# Side-chain choices in a minibinder against LexA

The target was the repressor LexA from Schwartzia succinivorans.

Target sequence: MTLENTIHEYREKNKLSMDEFAKSLVQSPPLQPEDSETCPIPLIGDIAAGIPINAEQNIREYIPVNRSIVERCNGECFCLKVKGTSMIPEILDGDIIVVDSVIDPSRINTKDNIVIMIETTATVKHLSITDKGFLLTANNPDVYKPHFYDRDQVRTLPVTIAGKVVSLQREF

Starting binder sequence: DEEEEEEEEDEEEIRRLDTKITVVEKQFKRFKKYYPPSKNSESFLRTKSKFEKLYQKFKREYNKLKQ

Co-folded model of the target and the binder:
């Protein structure tokens, strides 16, 4: 029995085109059974590379995240890998953060960890929204001094809010 | 002057609301870029609805002050 015969029998039994069979062999997002304790959440790759990429092109892998965390998100969730030490001791370099894509700006607390895009670079900071712009601060002022972006800078750089950190995962 | 001080407070609130509107608009623009509505999934529609509700909330408050 040859490999080609085995593939043919599989396709015939399952009524698959060759294209559908090839796709069934490629890694796809994990299935999400309704009773599963975790949800597969996309880990978004290096957005800081300045490349406008569709969501699928940005996904490096899927991270299992506790269902209760995902269900508490206001919007779609995604993960990022933290780079840098501006938010120590709460968030460490290499942490995987879970981000809720929807923020009500009138409910942002100054202790919230907010993912902010400055042009094409993602960062995690504390955020204060004022009538004059955005104030970004960090837990570690030796690494990051408070930085103010006025209303014009917010519009033109741009400065955009990607979401709020709701959880993190850390491996030792 | 009390009247001048009140107008400055209203203008600050208008600017604050404009900033909140800008935040919601940019969040939604970014969301659409990452999660295009090719199939209008239930999850996408729920998230879209959340952005629309926030936008309308702040827009109504803004319009009240501009009158």
């Amino acid at each position: 029995m040859t490999l080609e015969n085995t593939i043919h029998e599989y396709r015939e039994k399952n009524k698959l085109s060759m294209d559908e069979f090839a796709k069934s062999l490629v890694q796809s997002p994990p299935l999400q059974p309704e009773d599963s304790e975790t949800c597969p959440i996309p880990l978004i790759g290096d957005i800081a590379a300045g490349i406008p990429i569709n969501a699928e092109q940005n996904i490096r892998e899927y991270i299992p995240v506790n269902r209760s965390i995902v269900e508490r998100c206001n919007g779609e969730c995604f993960c990022l890998k933290v780079k840098g030490t501006s938010m120590i001791p709460e968030i460490l370099d290499g942490d995987i953060i879970v981000v809720d894509s929807v923020i009500d700006p009138s409910r942002i607390n100054t202790k919230d960890n907010i993912v902010i895009m400055i042009e094409t670079t993602a960062t995690v900071k504390h955020l204060s929204i004022t009538d004059k712009g955005f104030l970004l601060t960090a837990n570690n002022p030796d690494v990051y001094k408070p930085h103010f972006y006025d209303r014009d800078q917010v519009r033109t750089l741009p400065v955009t809010i990607a979401g709020k950190v709701v959880s993190l995962q850390r491996e030792f | 002057d009390e009247e001048e001080e009140e107008e400055e407070e209203d203008e600050e609130e208008i600017r604050r609301l404009d900033t909140k509107i800008t935040v919601v608009e940019k969040q939604f623009k970014r969301f659409k870029k990452y999660y295009p509505p090719s199939k209008n999934s239930e999850s996408f529609l729920r998230t879209k609805s959340k952005f629309e509700k926030l936008y309308q909330k702040f827009k109504r408050e803004y319009n009240k002050l501009k009158q």

All structures and outcomes described here were predicted by a model, and none was measured in an experiment.

## The first helix and the target's D131 and R151

The first candidate carried three binder mutations: E to D at position 12, R to K at position 15 and K to Q at position 57. The modelled interface deteriorated sharply against the starting design, which remained the reference, the best design so far. Binder R15 and K57 had formed salt bridges with target D131 and D104, respectively. Glutamine lacks the charge for such a bridge, but the candidate could not be placed reliably, so the cause stayed uncertain.

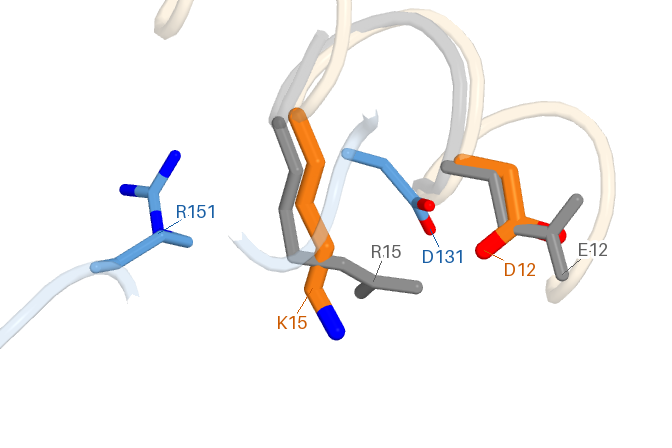
R to K at position 15 and E to D at position 12, overlaid on the earlier pose, with old side chains gray, new ones orange and target D131 and R151 blue. Only one of the repeated predictions is pictured each time, with dashes for its possible hydrogen bonds; the description keeps to bonds found in a majority of the models.

Next came E to N at position 12, K to E at position 26 and Q to N at position 27. The calculation disfavored them. Binder K26 had donated a hydrogen bond to the backbone of target V154, which a glutamate side chain could not do. With no dependable pose, this was only a possible explanation.

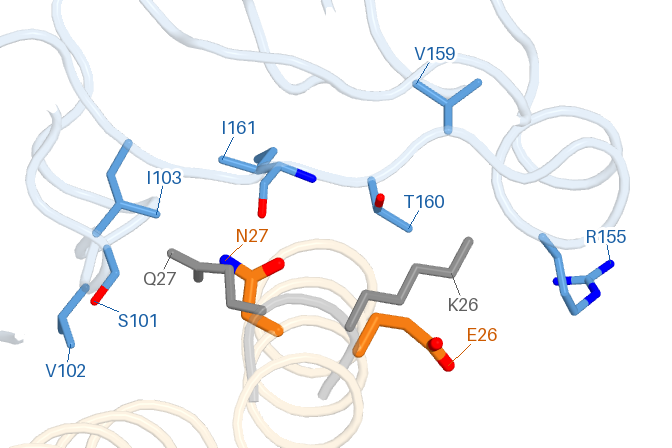
Q to N at position 27 and K to E at position 26, with target V102, R155, V159 and I161.

A single mutation, T to I at position 19, was predicted to strengthen binding and gave the new reference. The threonine had rested against target I129 and hydrogen-bonded to R151. Isoleucine gave up that bond but packed against target I129, D131, G133 and R151, while binder T22 gained contact with target V154. A larger nonpolar side chain apparently filled this site well enough to outweigh the lost hydroxyl.

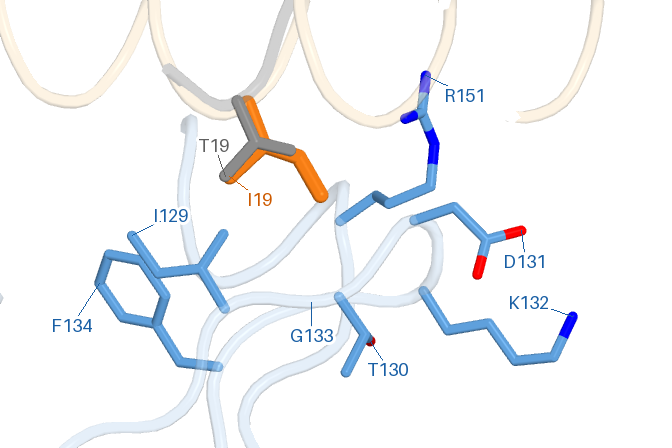
T to I at position 19, among target I129, D131, G133, F134 and R151.

Combining R to F at position 15, K to E at position 39 and S to K at position 43 left the prediction about level, and the reference stood. Binder F15 still touched target D131 and R151, without arginine's salt bridge. In a shifted pose, binder E39 lay near the like-charged target E56, and position 43 lost its hydrogen bond to target E76. These apparent costs did not explain the even result.

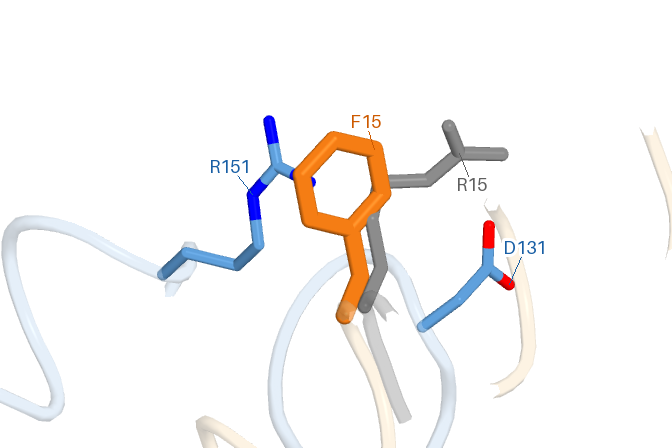
R to F at position 15, beside target D131 and R151.

## The ends of the first helix and the connecting loop

Changing D to N at position 1 made no appreciable difference to the calculation and was not kept. Neither residue held a lasting contact with the target, so the charge at this tip of the binder probably mattered little.

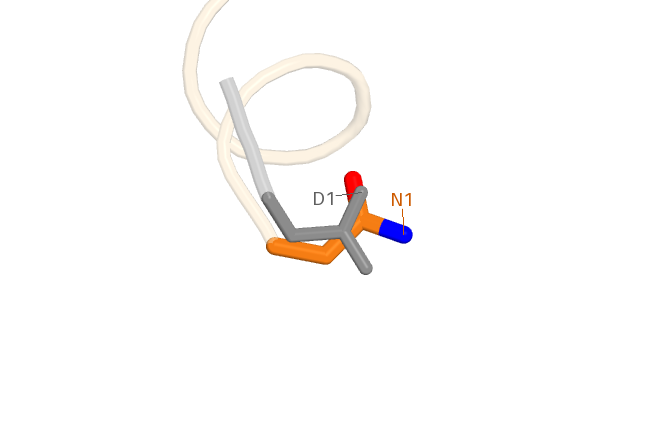
D to N at position 1, with the old binder overlaid on the new pose and no target residue near enough to draw.

The following candidate had V to M at position 23, Y to N at position 35 and K to L at position 57. It was strongly disfavored by the calculation. In the reference, binder V23 nestled against target P105, F134 and I161, binder Y35 against target I53, N54 and E76, and binder K57 paired with target D104. Any of these sites could have suffered, and no trustworthy pose emerged to distinguish them.

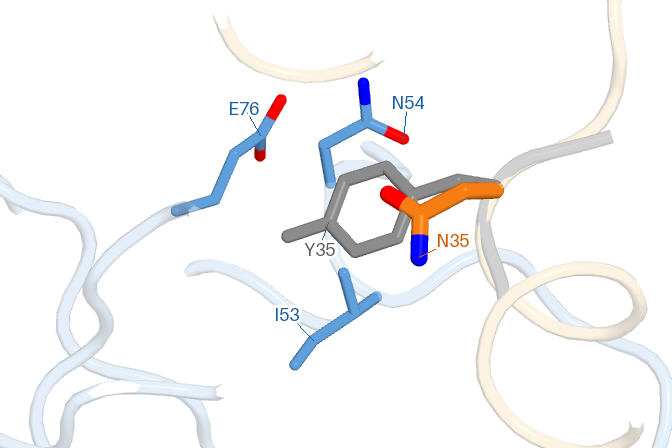
Y to N at position 35, overlaid on the earlier pose beside target I53, N54 and E76.

With R to Y at position 16, F to Y at position 28 and Y to R at position 34, the modelled interface improved, and all three entered the reference. Binder R16 had touched only target D131, whereas the tyrosine spread across I129, T130 and D131. Position 28 made no stable contact in either form. Position 34 kept its packing on target I53 but lost I47, P52 and a backbone hydrogen bond. The broad ring at position 16 was a plausible source of the gain, though it was not tested alone.

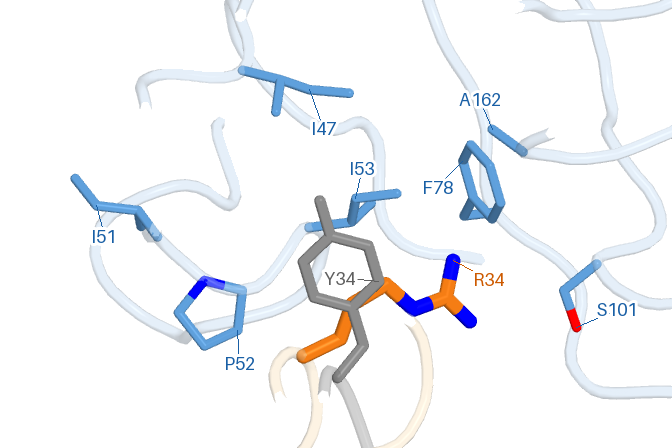
Y to R at position 34, with target I47, P52, I53 and F78.

Four mutations followed: E to R at position 12, Y to F at position 16, V to N at position 24 and L to F at position 45. Binding was predicted to weaken greatly. Binder V24 had lain against target P105, whose nonpolar ring would be a poor partner for an amide. That remained a conjecture, because the model found no convincing placement for the candidate.

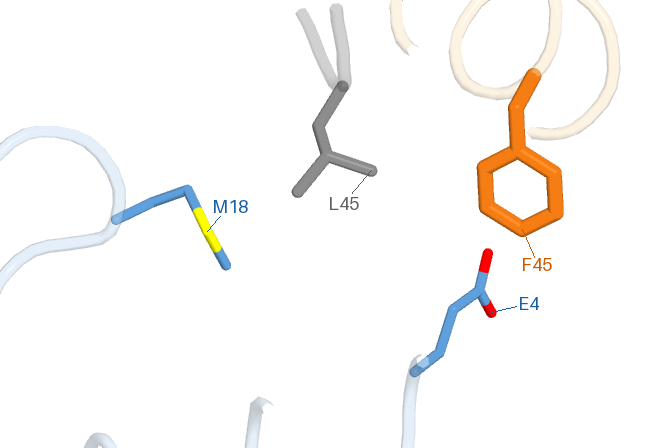
L to F at position 45, overlaid on the earlier pose with target E4 and M18.

## The target loops around G75 and P105

On the second helix, T to Y at position 47, K to R at position 50 and F to L at position 51 were together disfavored by the calculation. Binder T47 had touched target G75 and hydrogen-bonded to the backbone of E76. In a shifted pose, tyrosine covered target N74 to E76 but lacked that bond. Binder position 50 exchanged target V102 for N74, while binder L51 stayed on target V102.

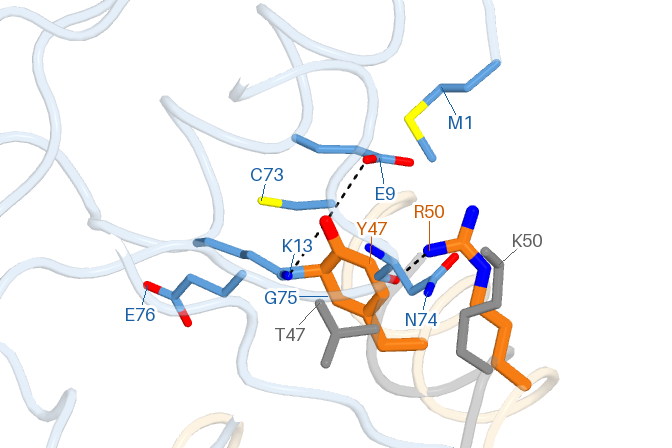
T to Y at position 47 and K to R at position 50, near target N74, G75 and E76.

Taken alone, T to Y at position 47 also made the modelled interface deteriorate. The bond to the backbone of target E76 survived this time, but binder S43 lost its hydrogen bond to that residue, and binder D18 and Q27 lost contacts with target R155 and I161, respectively. The bulky ring may have unsettled the wider interface where the small threonine had fitted.

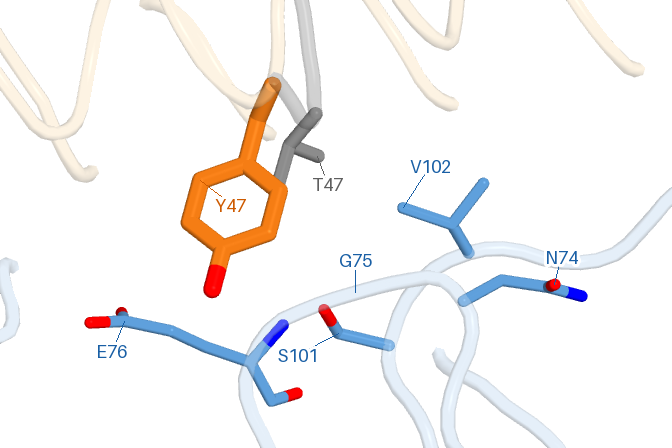
T to Y at position 47, with target N74, G75, E76 and V102.

Another candidate joined E to K at position 12, K to L at position 20, P to K at position 36 and K to M at position 59. The calculation favored it, and it became the reference. Binder K12 still touched target D131, without glutamate's like-charge repulsion. Binder L20 kept the contacts with target P105 and S106, now through a wholly nonpolar side chain. Binder K36 and M59 had no persistent partners, so positions 12 and 20 were the likelier contributors, although their effects could not be separated.

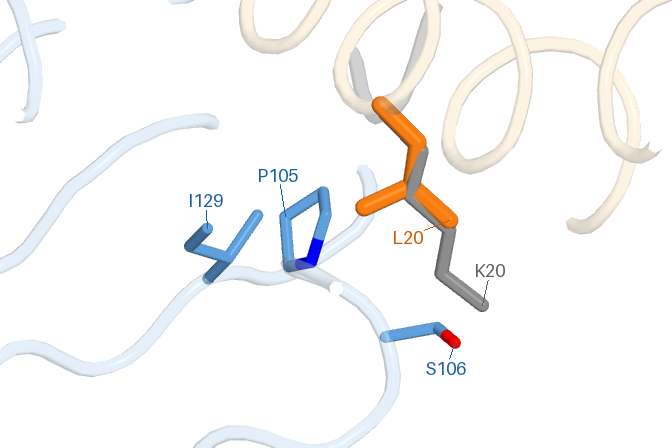
K to L at position 20, beside target P105, S106 and I129.

The mutation L to K at position 54 was predicted to weaken binding. Leucine had packed against target D104; lysine touched both I103 and D104 but formed no salt bridge. The pose moved, and binder K57 came near the similarly charged target R107. A nearby acid was apparently too little to compensate for putting a charge in a packing position.

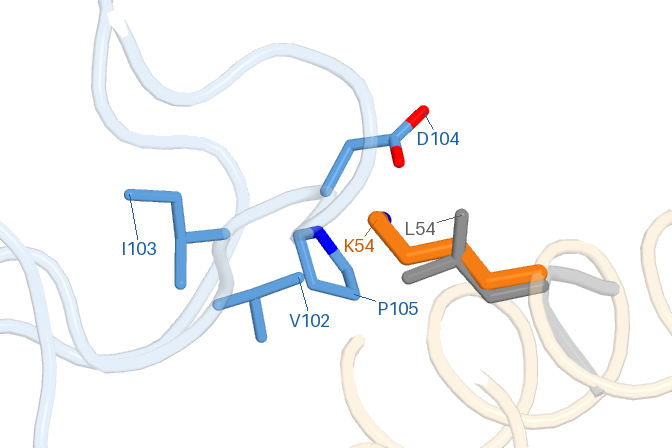
L to K at position 54, with the old binder overlaid on the new pose near target I103, D104 and P105.

## The region around target I161 and its flanks

Replacing K with A at position 33 left the modelled interface about as good as before, and the reference was retained. Lysine had only grazed target N54, and alanine only grazed target I53. Although the pose shifted, this peripheral side chain seemed to contribute little.

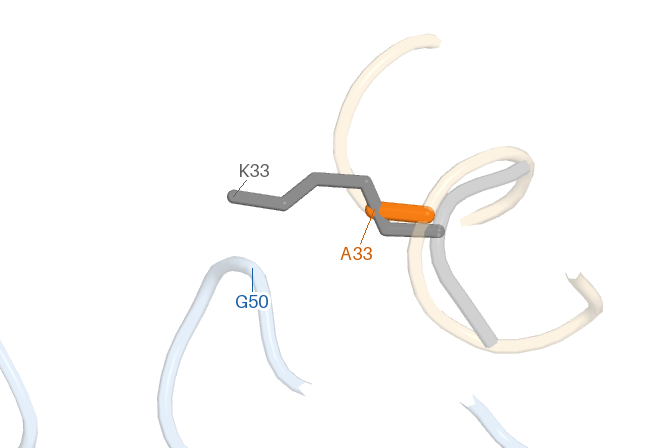
K to A at position 33, with the old binder overlaid on the new pose near target G50.

The next set was K to T at position 12, V to T at position 23, R to K at position 30 and K to R at position 39. It was neither favored nor disfavored, and was not adopted. Binder T12 stayed on target D131, and binder T23 kept target P105 and I161 while losing F134, perhaps tolerated because threonine resembles valine in shape. In the altered pose, position 30 lost target M117 and E119, and position 39 moved its salt bridge from target E56 to E76.

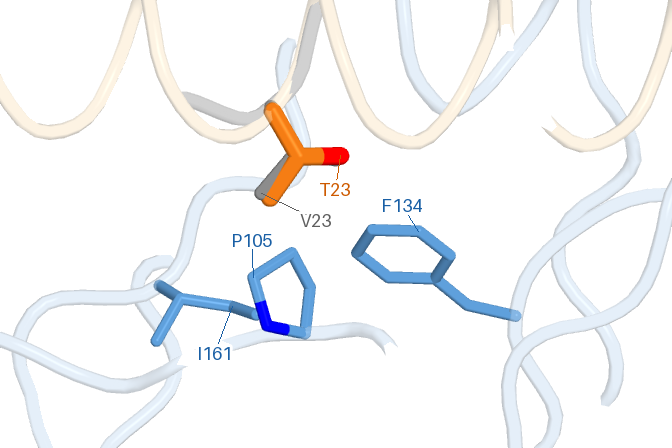
V to T at position 23, with the old binder overlaid on the new pose beside target P105, F134 and I161.

When R to D at position 15 accompanied T to Y at position 47 and K to R at position 50, the modelled interface deteriorated. Binder D15 formed a salt bridge with target R151 but sat near the acidic target D131, and position 50 lost target V102. As with binder Y47 alone, binder S43 lost its bond to target E76 and binder Q27 its packing on target I161, which made the tyrosine the main suspect.

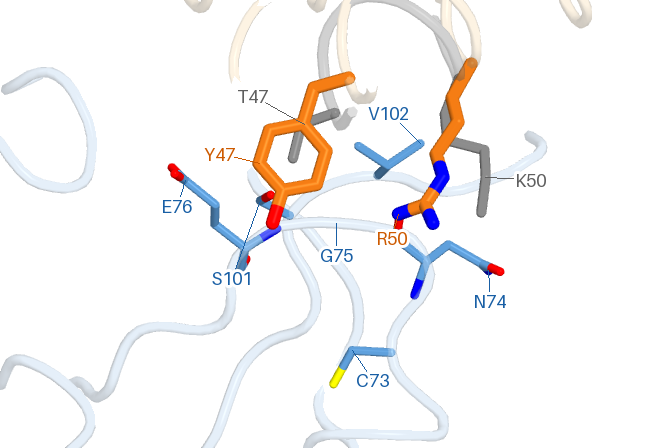
T to Y at position 47 and K to R at position 50, with target N74, G75, E76 and V102.

A candidate with R to G at position 15, Q to R at position 27, K to G at position 39 and S to D at position 43 left predicted binding essentially unchanged, so the reference stayed. The glycines removed salt bridges to target D131 and E56, and binder D43 scarcely reached target E76. Binder R27, however, hydrogen-bonded to the backbone of target I161 and A162, where glutamine had simply packed on I161. This and a new salt bridge from binder K36 to target E56 may have offset the losses.

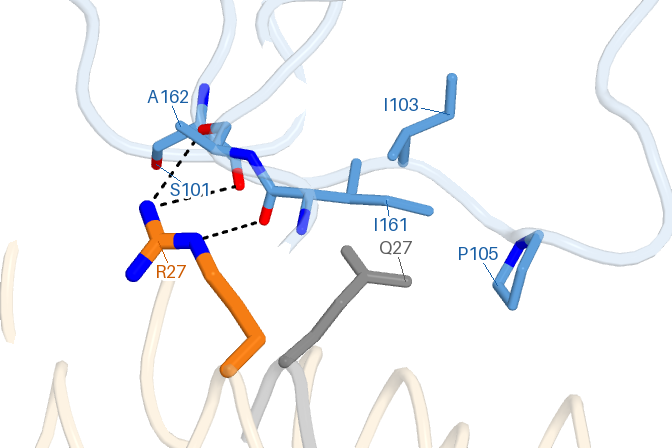
Q to R at position 27, with target S101, I103, I161 and A162.

## The nonpolar patch at target P105 and the charged rim

Together, V to K at position 24, K to M at position 39 and F to Y at position 58 were heavily disfavored by the calculation. Binder K24 and Y58 kept their packing on target P105 and added hydrogen bonds to the target's I103 backbone and D104, respectively. Binder M39 lost the salt bridge to target E56. The contacts alone did not explain so large a decline; stripping water from polar groups beside the proline may have cost more than the new bonds returned.

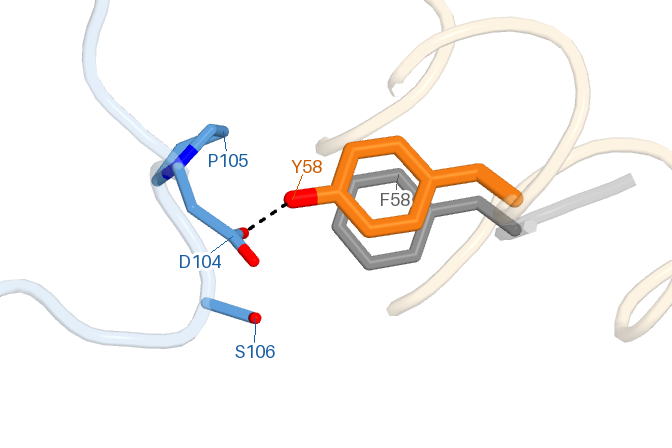
F to Y at position 58, beside target D104, P105 and S106.

Then came Y to F at position 16, V to Y at position 23, R to E at position 30 and R to K at position 34. The modelled interface deteriorated severely. Binder F16 kept the tyrosine's contacts, and binder K34 kept the salt bridge to target E76. Position 23, however, lost target F134, position 30 lost target M117 and E119, and binder V24 left target P105 as the pose shifted. Since similar losses at position 30 had been tolerated with lysine, the ring's bulk at position 23 or the charge reversal at position 30 seemed a likelier cause.

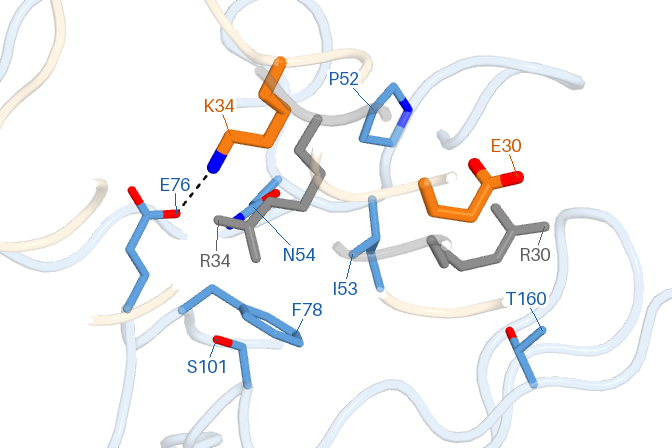
R to K at position 34 and R to E at position 30, with target P52, N54, E76 and T160.

The combination of R to D at position 15, K to A at position 29 and L to M at position 54 came out about even in the calculation and was not carried forward. Position 15 switched its salt bridge from target D131 to R151, and position 29 had no regular partner before or after. Binder M54 touched target I103 and D104 just as lysine had, suggesting that charge had been lysine's drawback.

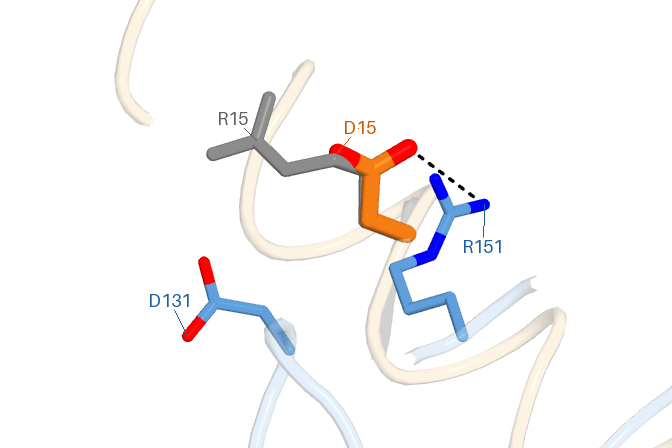
R to D at position 15, beside target D131 and R151.

## The interface as a whole

The best design was the last reference, which the calculation favored over the start by a wide margin. It carried the new binder residues K12, Y16, I19, L20, Y28, R34, K36 and M59.

Final binder sequence: DEEEEEEEEDEKEIRYLDILITVVEKQYKRFKKRYKPSKNSESFLRTKSKFEKLYQKFMREYNKLKQ

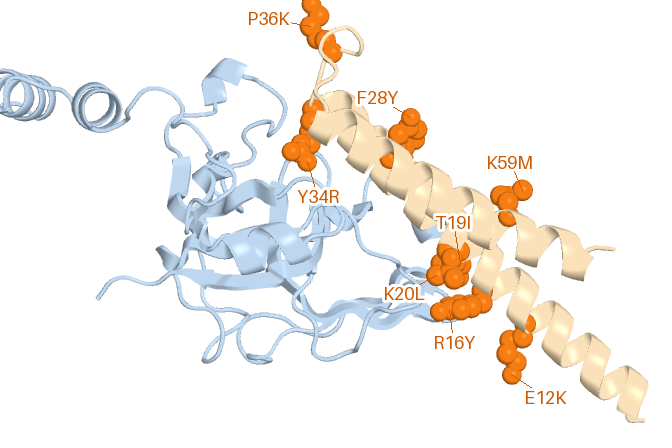
The whole final complex, with the target pale blue, the binder pale orange and side chains that differ from the start as orange spheres.

The predictions favored nonpolar packing along the binder's first helix. Isoleucine at position 19, against target D131 and R151, was the only gain traced to a single mutation. An aromatic ring at position 16, leucine at position 20 and removal of the acid at position 12 each belonged to a favored combination. Around target P105, the preferred design kept compact valines at positions 23 and 24 and phenylalanine at position 58. Candidates with a larger residue at 23 or a polar one at 24 fared very poorly, though always alongside other mutations.

On the second helix, the predictions favored the small threonine at position 47 and an uncharged packing residue at position 54; tyrosine at 47 and lysine at 54 were the clearest things to avoid. Binder K26, bonded to the target backbone, and binder K57, paired with target D104, seemed worth keeping, on evidence from combinations only. Positions 15, 33, 39 and 43 were more forgiving. Overall, the calculation preferred well-fitted nonpolar side chains in the middle of the interface and allowed considerable variety at its polar rim.